# Editing a nanobody against a beta/gamma crystallin domain

The target is a beta/gamma crystallin "Greek key" domain-containing protein from jawed vertebrates, and the sequence used here may be a single domain of it.

Target sequence: MGHQYYLKRGEYPDYQSWFGFNDCIRSCHSIPQHHGNYRIRLYDTEDFRGQMKEYVNDCSNINESFHVHDVLSSNVLDGYWIFYEEPGFKGKQFFLRPGEYRKYSNWGSANSRVGSIRRIVDFY

The binder is a 116-residue nanobody, with the starting sequence: QVQLVESGGGLVRTGGSLRLSCAASGSLSHLNFFKWYRQAPGLQREWIATILGPDLIFYASSVEGRFTGSRENEETVYLYLNNLEPEDTAVYYCEVVDLNLRRSYWGQGTQVTVSS

Backbone model:
């Protein structure tokens, strides 16, 4: 939808909380403020028809969390997300903008493997 | 370690164009994305663009339509500055976010000066 500017920056693992953004200054006329809302639904069938798990945070192991063999569709309700084929944020990655992904080819993957997912919290 | 170097800044007249480059070297993981910022004297740093991939690039409203980002490969991005105005005068910074290491790296910036 629009650009969002609320993301934290800079420190991992001693990260600094964002926004180093002093939002008072950034909200005062020059730079748009961004909100960090994140919501995604993963489904074990195409077209959102099967079991569903909703996430609002990173998940390093989808198999342990969702208990399904396959992730065949997903619905990104808020925020931008990265899918990884393997647990622990490993393997091929796929970037997802908000929207509906009725089958795994819609996010660019050649297979149904989603081992971990991560929010893009440092987008801005 | 990762070193990030911006280049391509300079002096240009109003209405002119420049191409800024950002090149990373060192042990950057393949799981990364780039951002561009600028900072004019006395002002807060301003986000300009986020370059997730070759076809997934997002811009601040202040530069949309005039600036274009691109990604050559995992280590190099560009920012094309078109129809420059004096208010675009700033130091332009590049940042790379290494998603695997959860670290970010910043360049030293490249000066862009737009004269009338």
């Amino acid at each position: 939808m629009g650009h969002q500017y609320y993301l934290k920056r800079g420190e991992y693992p001693d990260y600094q909380s964002w926004f180093g953004f002093n939002d008072c200054i950034r909200s005062c006329h020059s730079i748009p403020q961004h909100h960090g809302n994140y919501r995604i639904r993963l489904y074990d069938t195409e077209d959102f028809r099967g079991q569903m798990k909703e996430y609002v945070n990173d998940c390093s192991n989808i198999n342990e969390s969702f208990h399904v063999h396959d992730v065949l569709s997903s619905n990104v309700l808020d925020g931008y997300w990265i899918f990884y084929e393997e647990p622990g944020f490993k393997g091929k990655q796929f970037f997802l903008r908000p929207g509906e992904y009725r089958k795994y080819s819609n996010w660019g993957s050649a297979n149904s493997r989603v081992g971990s997912i991560r929010r893009i919290v440092d987008f801005y | 370690q990762v070193q990030l170097v911006e280049s391509g800044g300079g002096l240009v007249r109003t209405g002119g164009s420049l191409r800024l480059s950002c090149a990373a070297s060192g042990s950057l993981s393949h799981l990364n994305f780039f951002k561009w910022y600028r900072q004019a004297p006395g002002l807060q740093r301003e986000w300009i663009a986020t370059i997730l991939g070759p076809d997934l690039i997002f811009y601040a409203s202040s530069v949309e339509g005039r600036f274009t980002g691109s990604r050559e490969n995992e280590e190099t991005v560009y920012l094309y500055l078109n129809n420059l105005e004096p208010e675009d005068t700033a130091v332009y910074y590049c940042e790379v976010v290494d998603l695997n290491l959860r670290r970010s790296y910043w360049g030293q910036g490249t000066q862009v000066t737009v004269s009338s």

The site combines strand residues of the target, including Y84, Q93, F95 and R118, with loop residues such as Y80, R97 and the C-terminal stretch from I120 to Y124. Numbering runs sequentially along each chain and follows no antibody scheme.

All structures and binding effects described here are computed, not measured. Each mutant is built from and compared with the template, meaning the best design so far. The first template is the starting nanobody, which the model cannot place on the target with confidence.

1. T50→I, in CDR2, is expected to hurt. The edit trades a hydroxyl for a larger hydrocarbon side chain, but neither version has a reliable pose, so contacts cannot explain the decline. T50 stays.

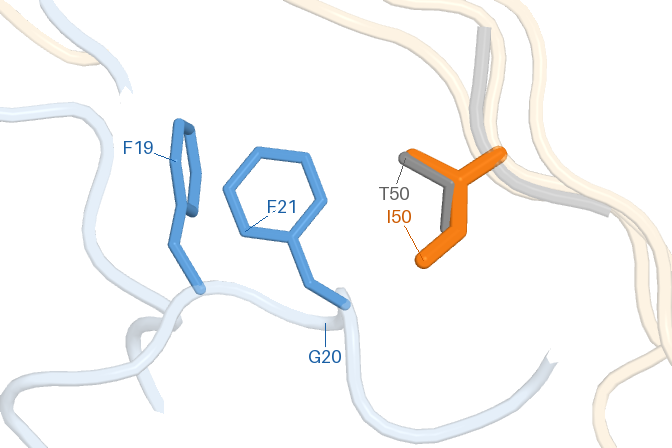
T50→I near target F19, G20 and F21, with the old side chain in gray, the new one in orange and target residues in blue. Each close-up shows one of several predicted models, with close polar atoms joined by dashes; the discussion ignores those that don't recur across predictions.

2. L56→T, F58→L and Y59→H, all in CDR2, together underperform in silico. The nanobody still finds no convincing position on the target, and the loss cannot be assigned to any one edit. All three are dropped.

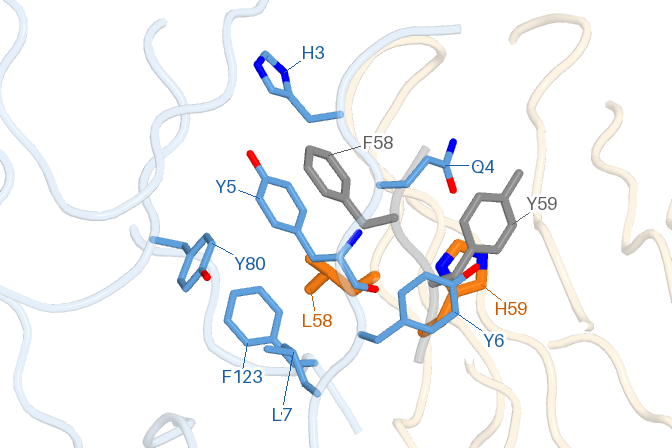
F58→L and Y59→H, shown with target H3 through L7, Y80 and F123.

3. With L31→T in CDR1, L56→Q in CDR2 and S104→R in CDR3, the nanobody is far more likely to bind, by the model. A confident pose appears. T31 hydrogen-bonds to target Y84 and Q93, while Q56 lies against target F95 and hydrogen-bonds to its backbone. Neither leucine could form such bonds with its side chain. R104 adds a salt bridge to target D122. This mutant cannot tell us how the credit divides, and all three edits enter the template.

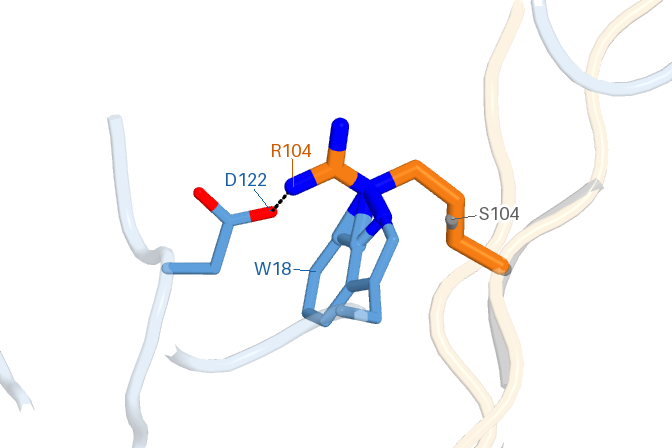
S104→R beside target W18 and D122.

4. R104→H, in CDR3, sharply decreases predicted affinity. Histidine still touches and hydrogen-bonds to target D122, but it is shorter than arginine and mostly neutral, and the salt bridge is gone. As the pose shifts, binder K35 also loses its salt bridge to D122. Binder E95 is no longer close to that like charge, but any relief seems too small to compensate. R104 stays.

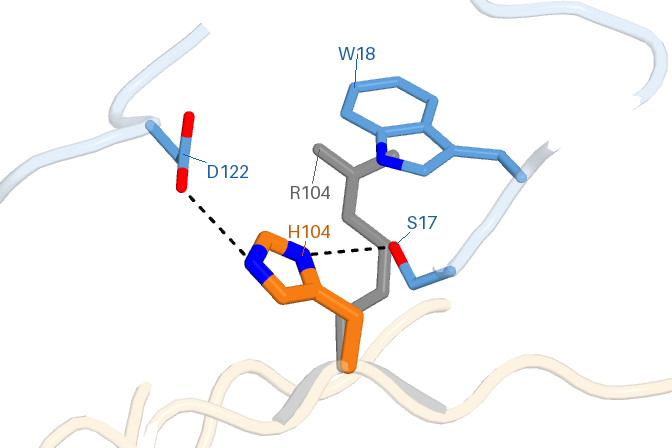
R104→H with target S17, W18 and D122.

5. G53→T, in CDR2, is predicted to bind more tightly. Glycine has no steady contact with the target, whereas threonine rests against target F95 in an adjusted pose. A compact side chain plausibly covers more of that aromatic ring, and may also make the loop less flexible. T53 joins the template.

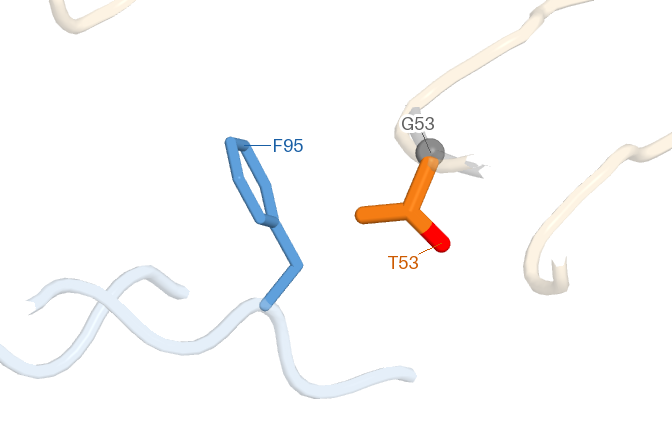
G53→T next to target F95.

6. H30→V, in CDR1, is expected to hurt badly. Histidine sits against target Y84, with its backbone hydrogen-bonded to target Q93, and valine keeps no lasting contact. The pose moves and the damage spreads: binder T31 loses its bond to Y84, and binder V97 and L99 come away from target D122 and R118. This suggests that the histidine helps seat both CDR1 and CDR3, and it is kept.

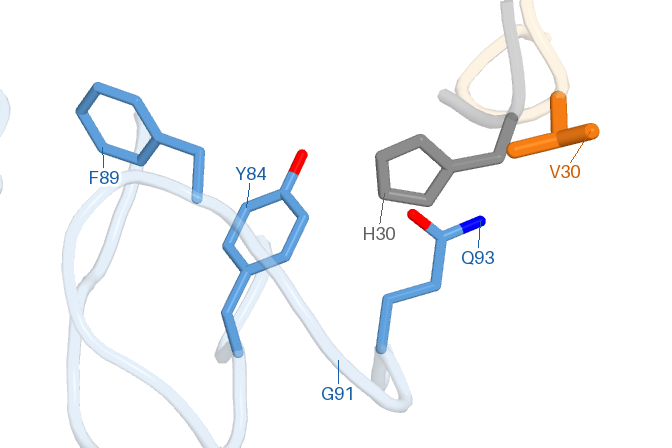
H30→V among target Y84, F89, G91 and Q93.

7. F33→V, also in CDR1, makes binding much less likely, by the model. The phenylalanine nestles against I120, D122 and F123 in the target's tail, and with valine the model can no longer settle on a pose. Valine is hydrophobic too, so the missing ingredient is probably the ring's size or shape. F33 remains.

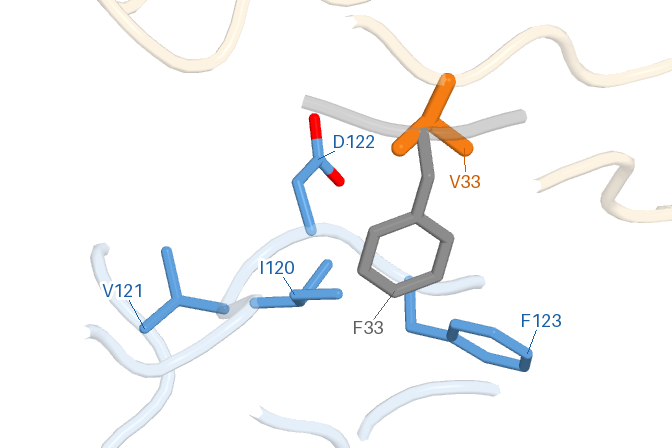
F33→V facing target I120 through F123.

8. T53→K, in CDR2, underperforms in silico. Where threonine packs against target F95, the long, charged lysine only grazes it. The shifted pose brings binder framework residues into play, Y37 against target Y124 and W47 against target L7 and Y12, without making up the difference. Like glycine, lysine seems to leave F95 less well covered, and the template keeps T53.

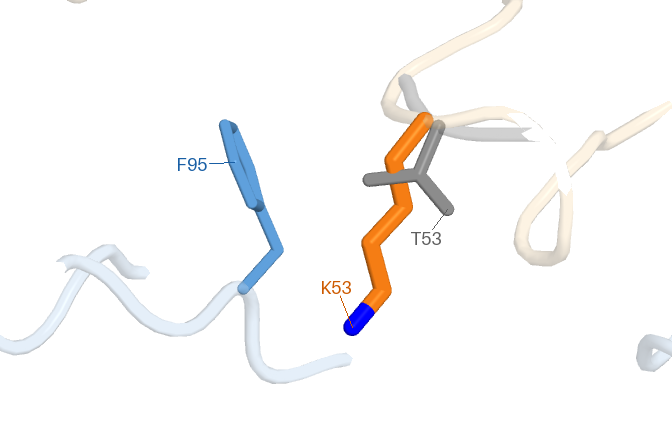
T53→K alongside target F95.

9. F58→Y, in CDR2, increases predicted affinity. Both rings lie against target Y80, R97 and F123, so the local contacts do not explain the gain. The pose shifts and binder Y37 meets target Y124, which may contribute, although the same contact appears in mutant 8 without a net benefit. Y58 is carried forward.

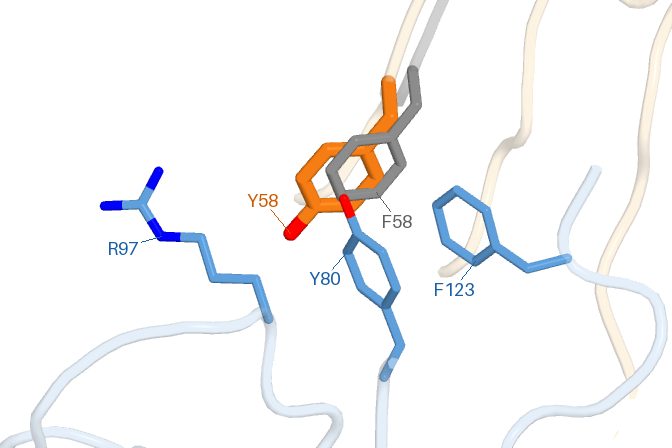
F58→Y with target Y80, R97 and F123.

10. Q56→L, which restores the starting residue in CDR2, is predicted to bind more weakly. Leucine still leans on target F95 but cannot make glutamine's hydrogen bond to its backbone. The pose shifts, and binder Y58 loses touch with target R97. Glutamine appears useful because it offers packing and a polar tip together, so it stays.

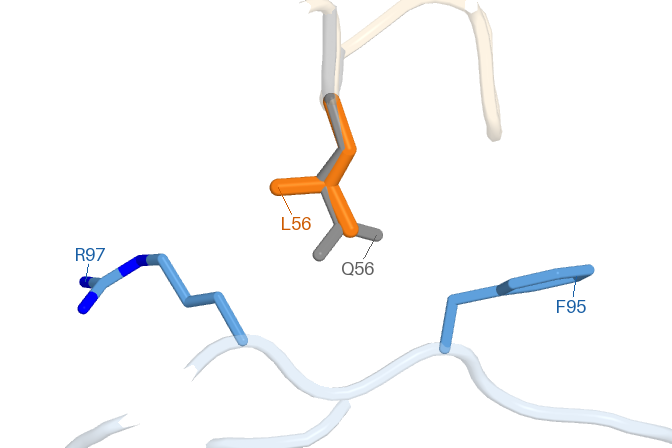
Q56→L near target F95 and R97.

11. K35→F, in CDR1, causes a large drop in predicted affinity. In the current template, lysine hydrogen-bonds to the backbone of target D122 and packs against target Y124. With phenylalanine, no dependable pose remains. A rigid ring cannot donate that bond and may crowd the tail. K35 is retained.

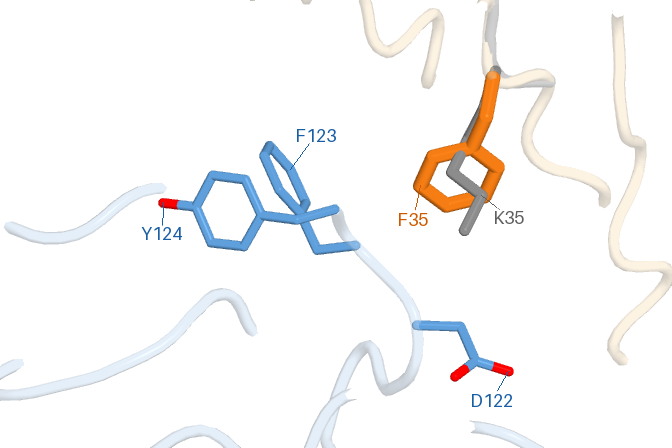
K35→F beside target D122, F123 and Y124.

12. H30→D in CDR1, L52→Y in CDR2 and N100→D in CDR3 underperform by a wide margin in silico. The nanobody adopts a different pose. H30 had packed on target Q93 and hydrogen-bonded to it and to the backbone of target G91, while D30 keeps only the bond from its own backbone to Q93. L52 had touched target F95, I120 and F123, but the bulkier tyrosine reaches only F95. D100 turns a hydrogen bond with target R118 into a salt bridge, which does not rescue the set. The individual effects are unknown, and none of the edits is kept.

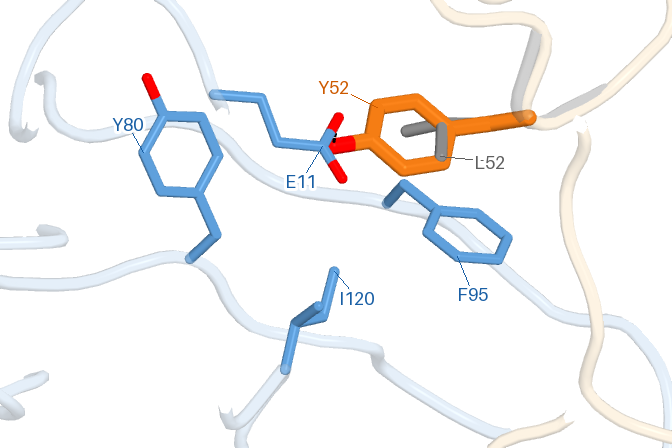
L52→Y with target E11, Y80, F95 and I120.

13. F33→N, in CDR1, is predicted to bind far more weakly. The ring's packing against target I120, D122 and F123 gives way to an uncertain pose. A small polar residue fares poorly here, as the small hydrophobic valine does, which strengthens the inference that this spot needs a broad nonpolar surface. The template keeps F33.

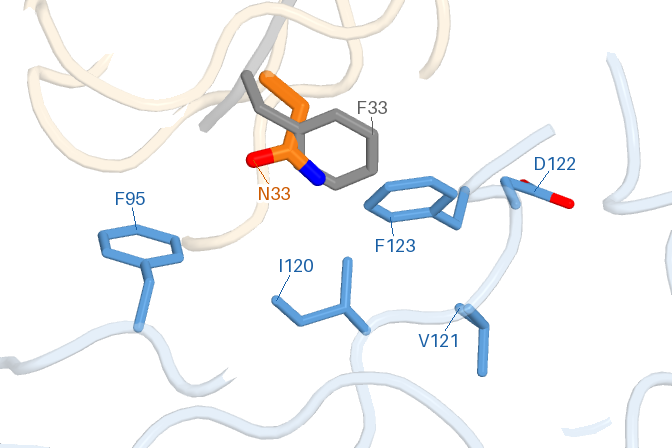
F33→N near target F95 and I120 through F123.

14. R104→I, in CDR3, is expected to hurt a great deal. Isoleucine has neither a charge nor a hydrogen-bonding group to offer target D122. The salt bridge disappears and the model loses confidence in the whole placement, suggesting that this pairing helps anchor the nanobody. Arginine stays.

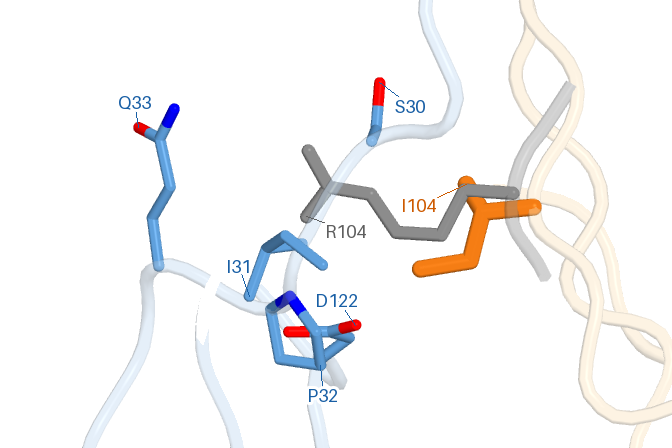
R104→I with target S30 through Q33 and D122.

15. N32→L in CDR1, combined with V97→I and R104→S in CDR3, leaves the nanobody much less likely to bind, by the model. In the template, N32 just brushes target F95, while V97 packs against target D122 and R104 pairs with its charge. The mutant has no reliable pose. Given the other results at 104, losing arginine is a plausible cause, but the other two edits are never tested alone. The template is unchanged.

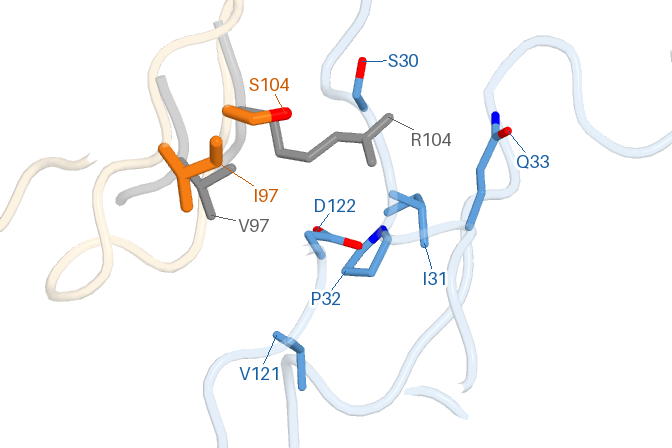
R104→S and V97→I, shown with target S30 through Q33, V121 and D122.

16. T31→S, in CDR1, leaves predicted affinity about the same. The pose shifts, but serine hydrogen-bonds to target Y84 and Q93 just as threonine does. The shared hydroxyl seems to be what counts, with the methyl group adding little. With no gain from the swap, T31 stays.

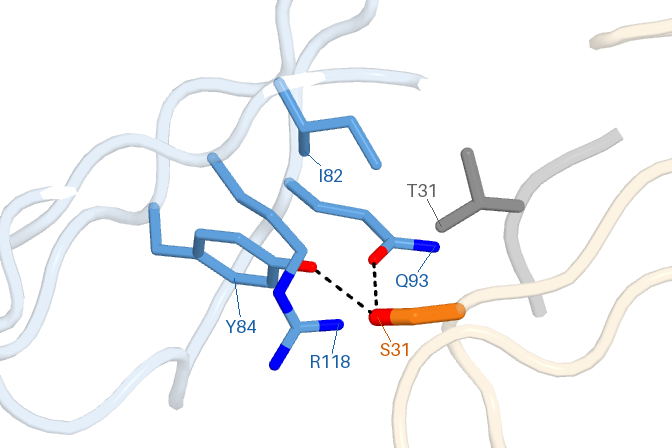
T31→S among target I82, Y84, Q93 and R118.

17. H30→L in CDR1, T50→Y in CDR2 and N100→K in CDR3 steeply decrease predicted affinity. No trustworthy pose survives, and each edit could contribute. Leucine lacks histidine's polar groups for target G91 and Q93. Tyrosine is much larger than T50, which packs on target F123 and hydrogen-bonds to its backbone. Lysine puts a positive charge where N100 hydrogen-bonds to the positive target R118. All three are discarded.

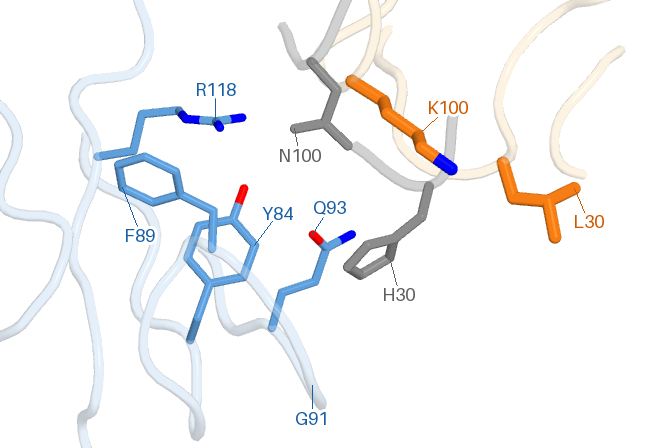
H30→L and N100→K with target Y84, F89, G91, Q93 and R118.

18. R104→N, in CDR3, is predicted to bind more weakly. The pose shifts, and the short, neutral asparagine hardly reaches target D122, again pointing to a need for arginine's length and charge. The penalty is smaller than for histidine, which keeps a hydrogen bond, and the contacts at this position do not explain that order. R104 remains.

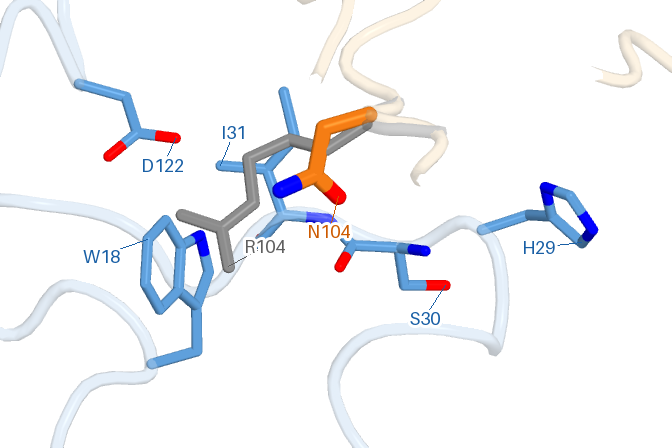
R104→N near target W18, H29, S30, I31 and D122.

19. T50→R and L52→E in CDR2, together with N100→S in CDR3, greatly underperform in silico. The model cannot place this mutant with confidence. Charged side chains replace T50, which holds target F123, and L52, which sits among target F95, I120 and F123. Burying charge in that hydrophobic patch is probably costly, and serine may fall short of N100's bond to target R118. The effects cannot be separated, and the template stands.

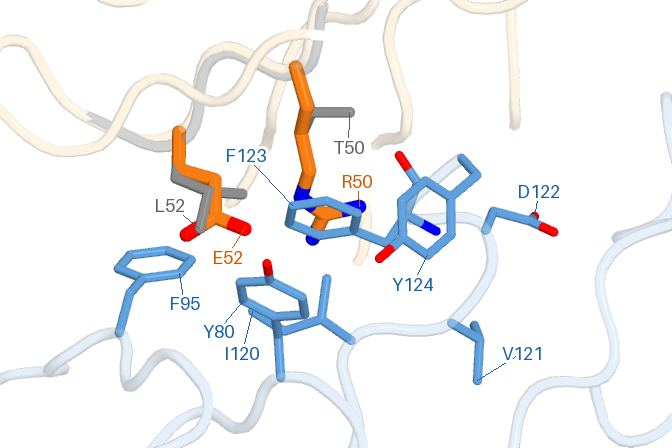
L52→E and T50→R with target Y80, F95 and I120 through Y124.

The best design overall is mutant 9, which carries L31→T, G53→T, L56→Q, F58→Y and S104→R. It is far more likely to bind than the starting nanobody, by the model, and its predicted interface is confident.

Final sequence: QVQLVESGGGLVRTGGSLRLSCAASGSLSHTNFFKWYRQAPGLQREWIATILTPDQIYYASSVEGRFTGSRENEETVYLYLNNLEPEDTAVYYCEVVDLNLRRRYWGQGTQVTVSS

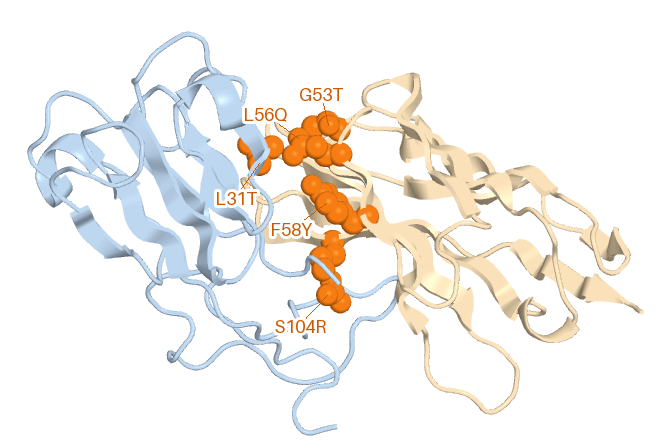
The whole final complex, with the target in pale blue, the binder in pale orange and side chains that differ from the start as orange spheres.

So what does this target want from a binder? The predictions favor a close grip on its C-terminal tail. That means a large ring at binder position 33 against target I120, D122 and F123, lysine at 35 for the backbone of target D122, and arginine at 104 for its charge. Binder T50, L52 and V97 also contact the tail, and framework Y37 and W47 rest against target Y124, though their individual contributions to this pose are untested.

Around target F95, the predictions favor a compact threonine at binder position 53 and a glutamine at 56 that can both pack and bond to the backbone. Tyrosine is preferred to phenylalanine at 58, against target Y80, R97 and F123. At the polar patch of target Y84, G91 and Q93, they favor histidine at binder position 30 and a small hydroxyl residue, threonine or serine, at 31. Binder L99 and N100 meet target R118, with no isolated edit to show what suits them best.

The predictions argue against shrinking binder F33, removing the charge at 104, putting lysine at 53, or swapping H30, K35 or Q56 for the hydrophobic residues tried here. Bulky or charged side chains at 50 and 52 also look risky, although that evidence comes only from combined edits.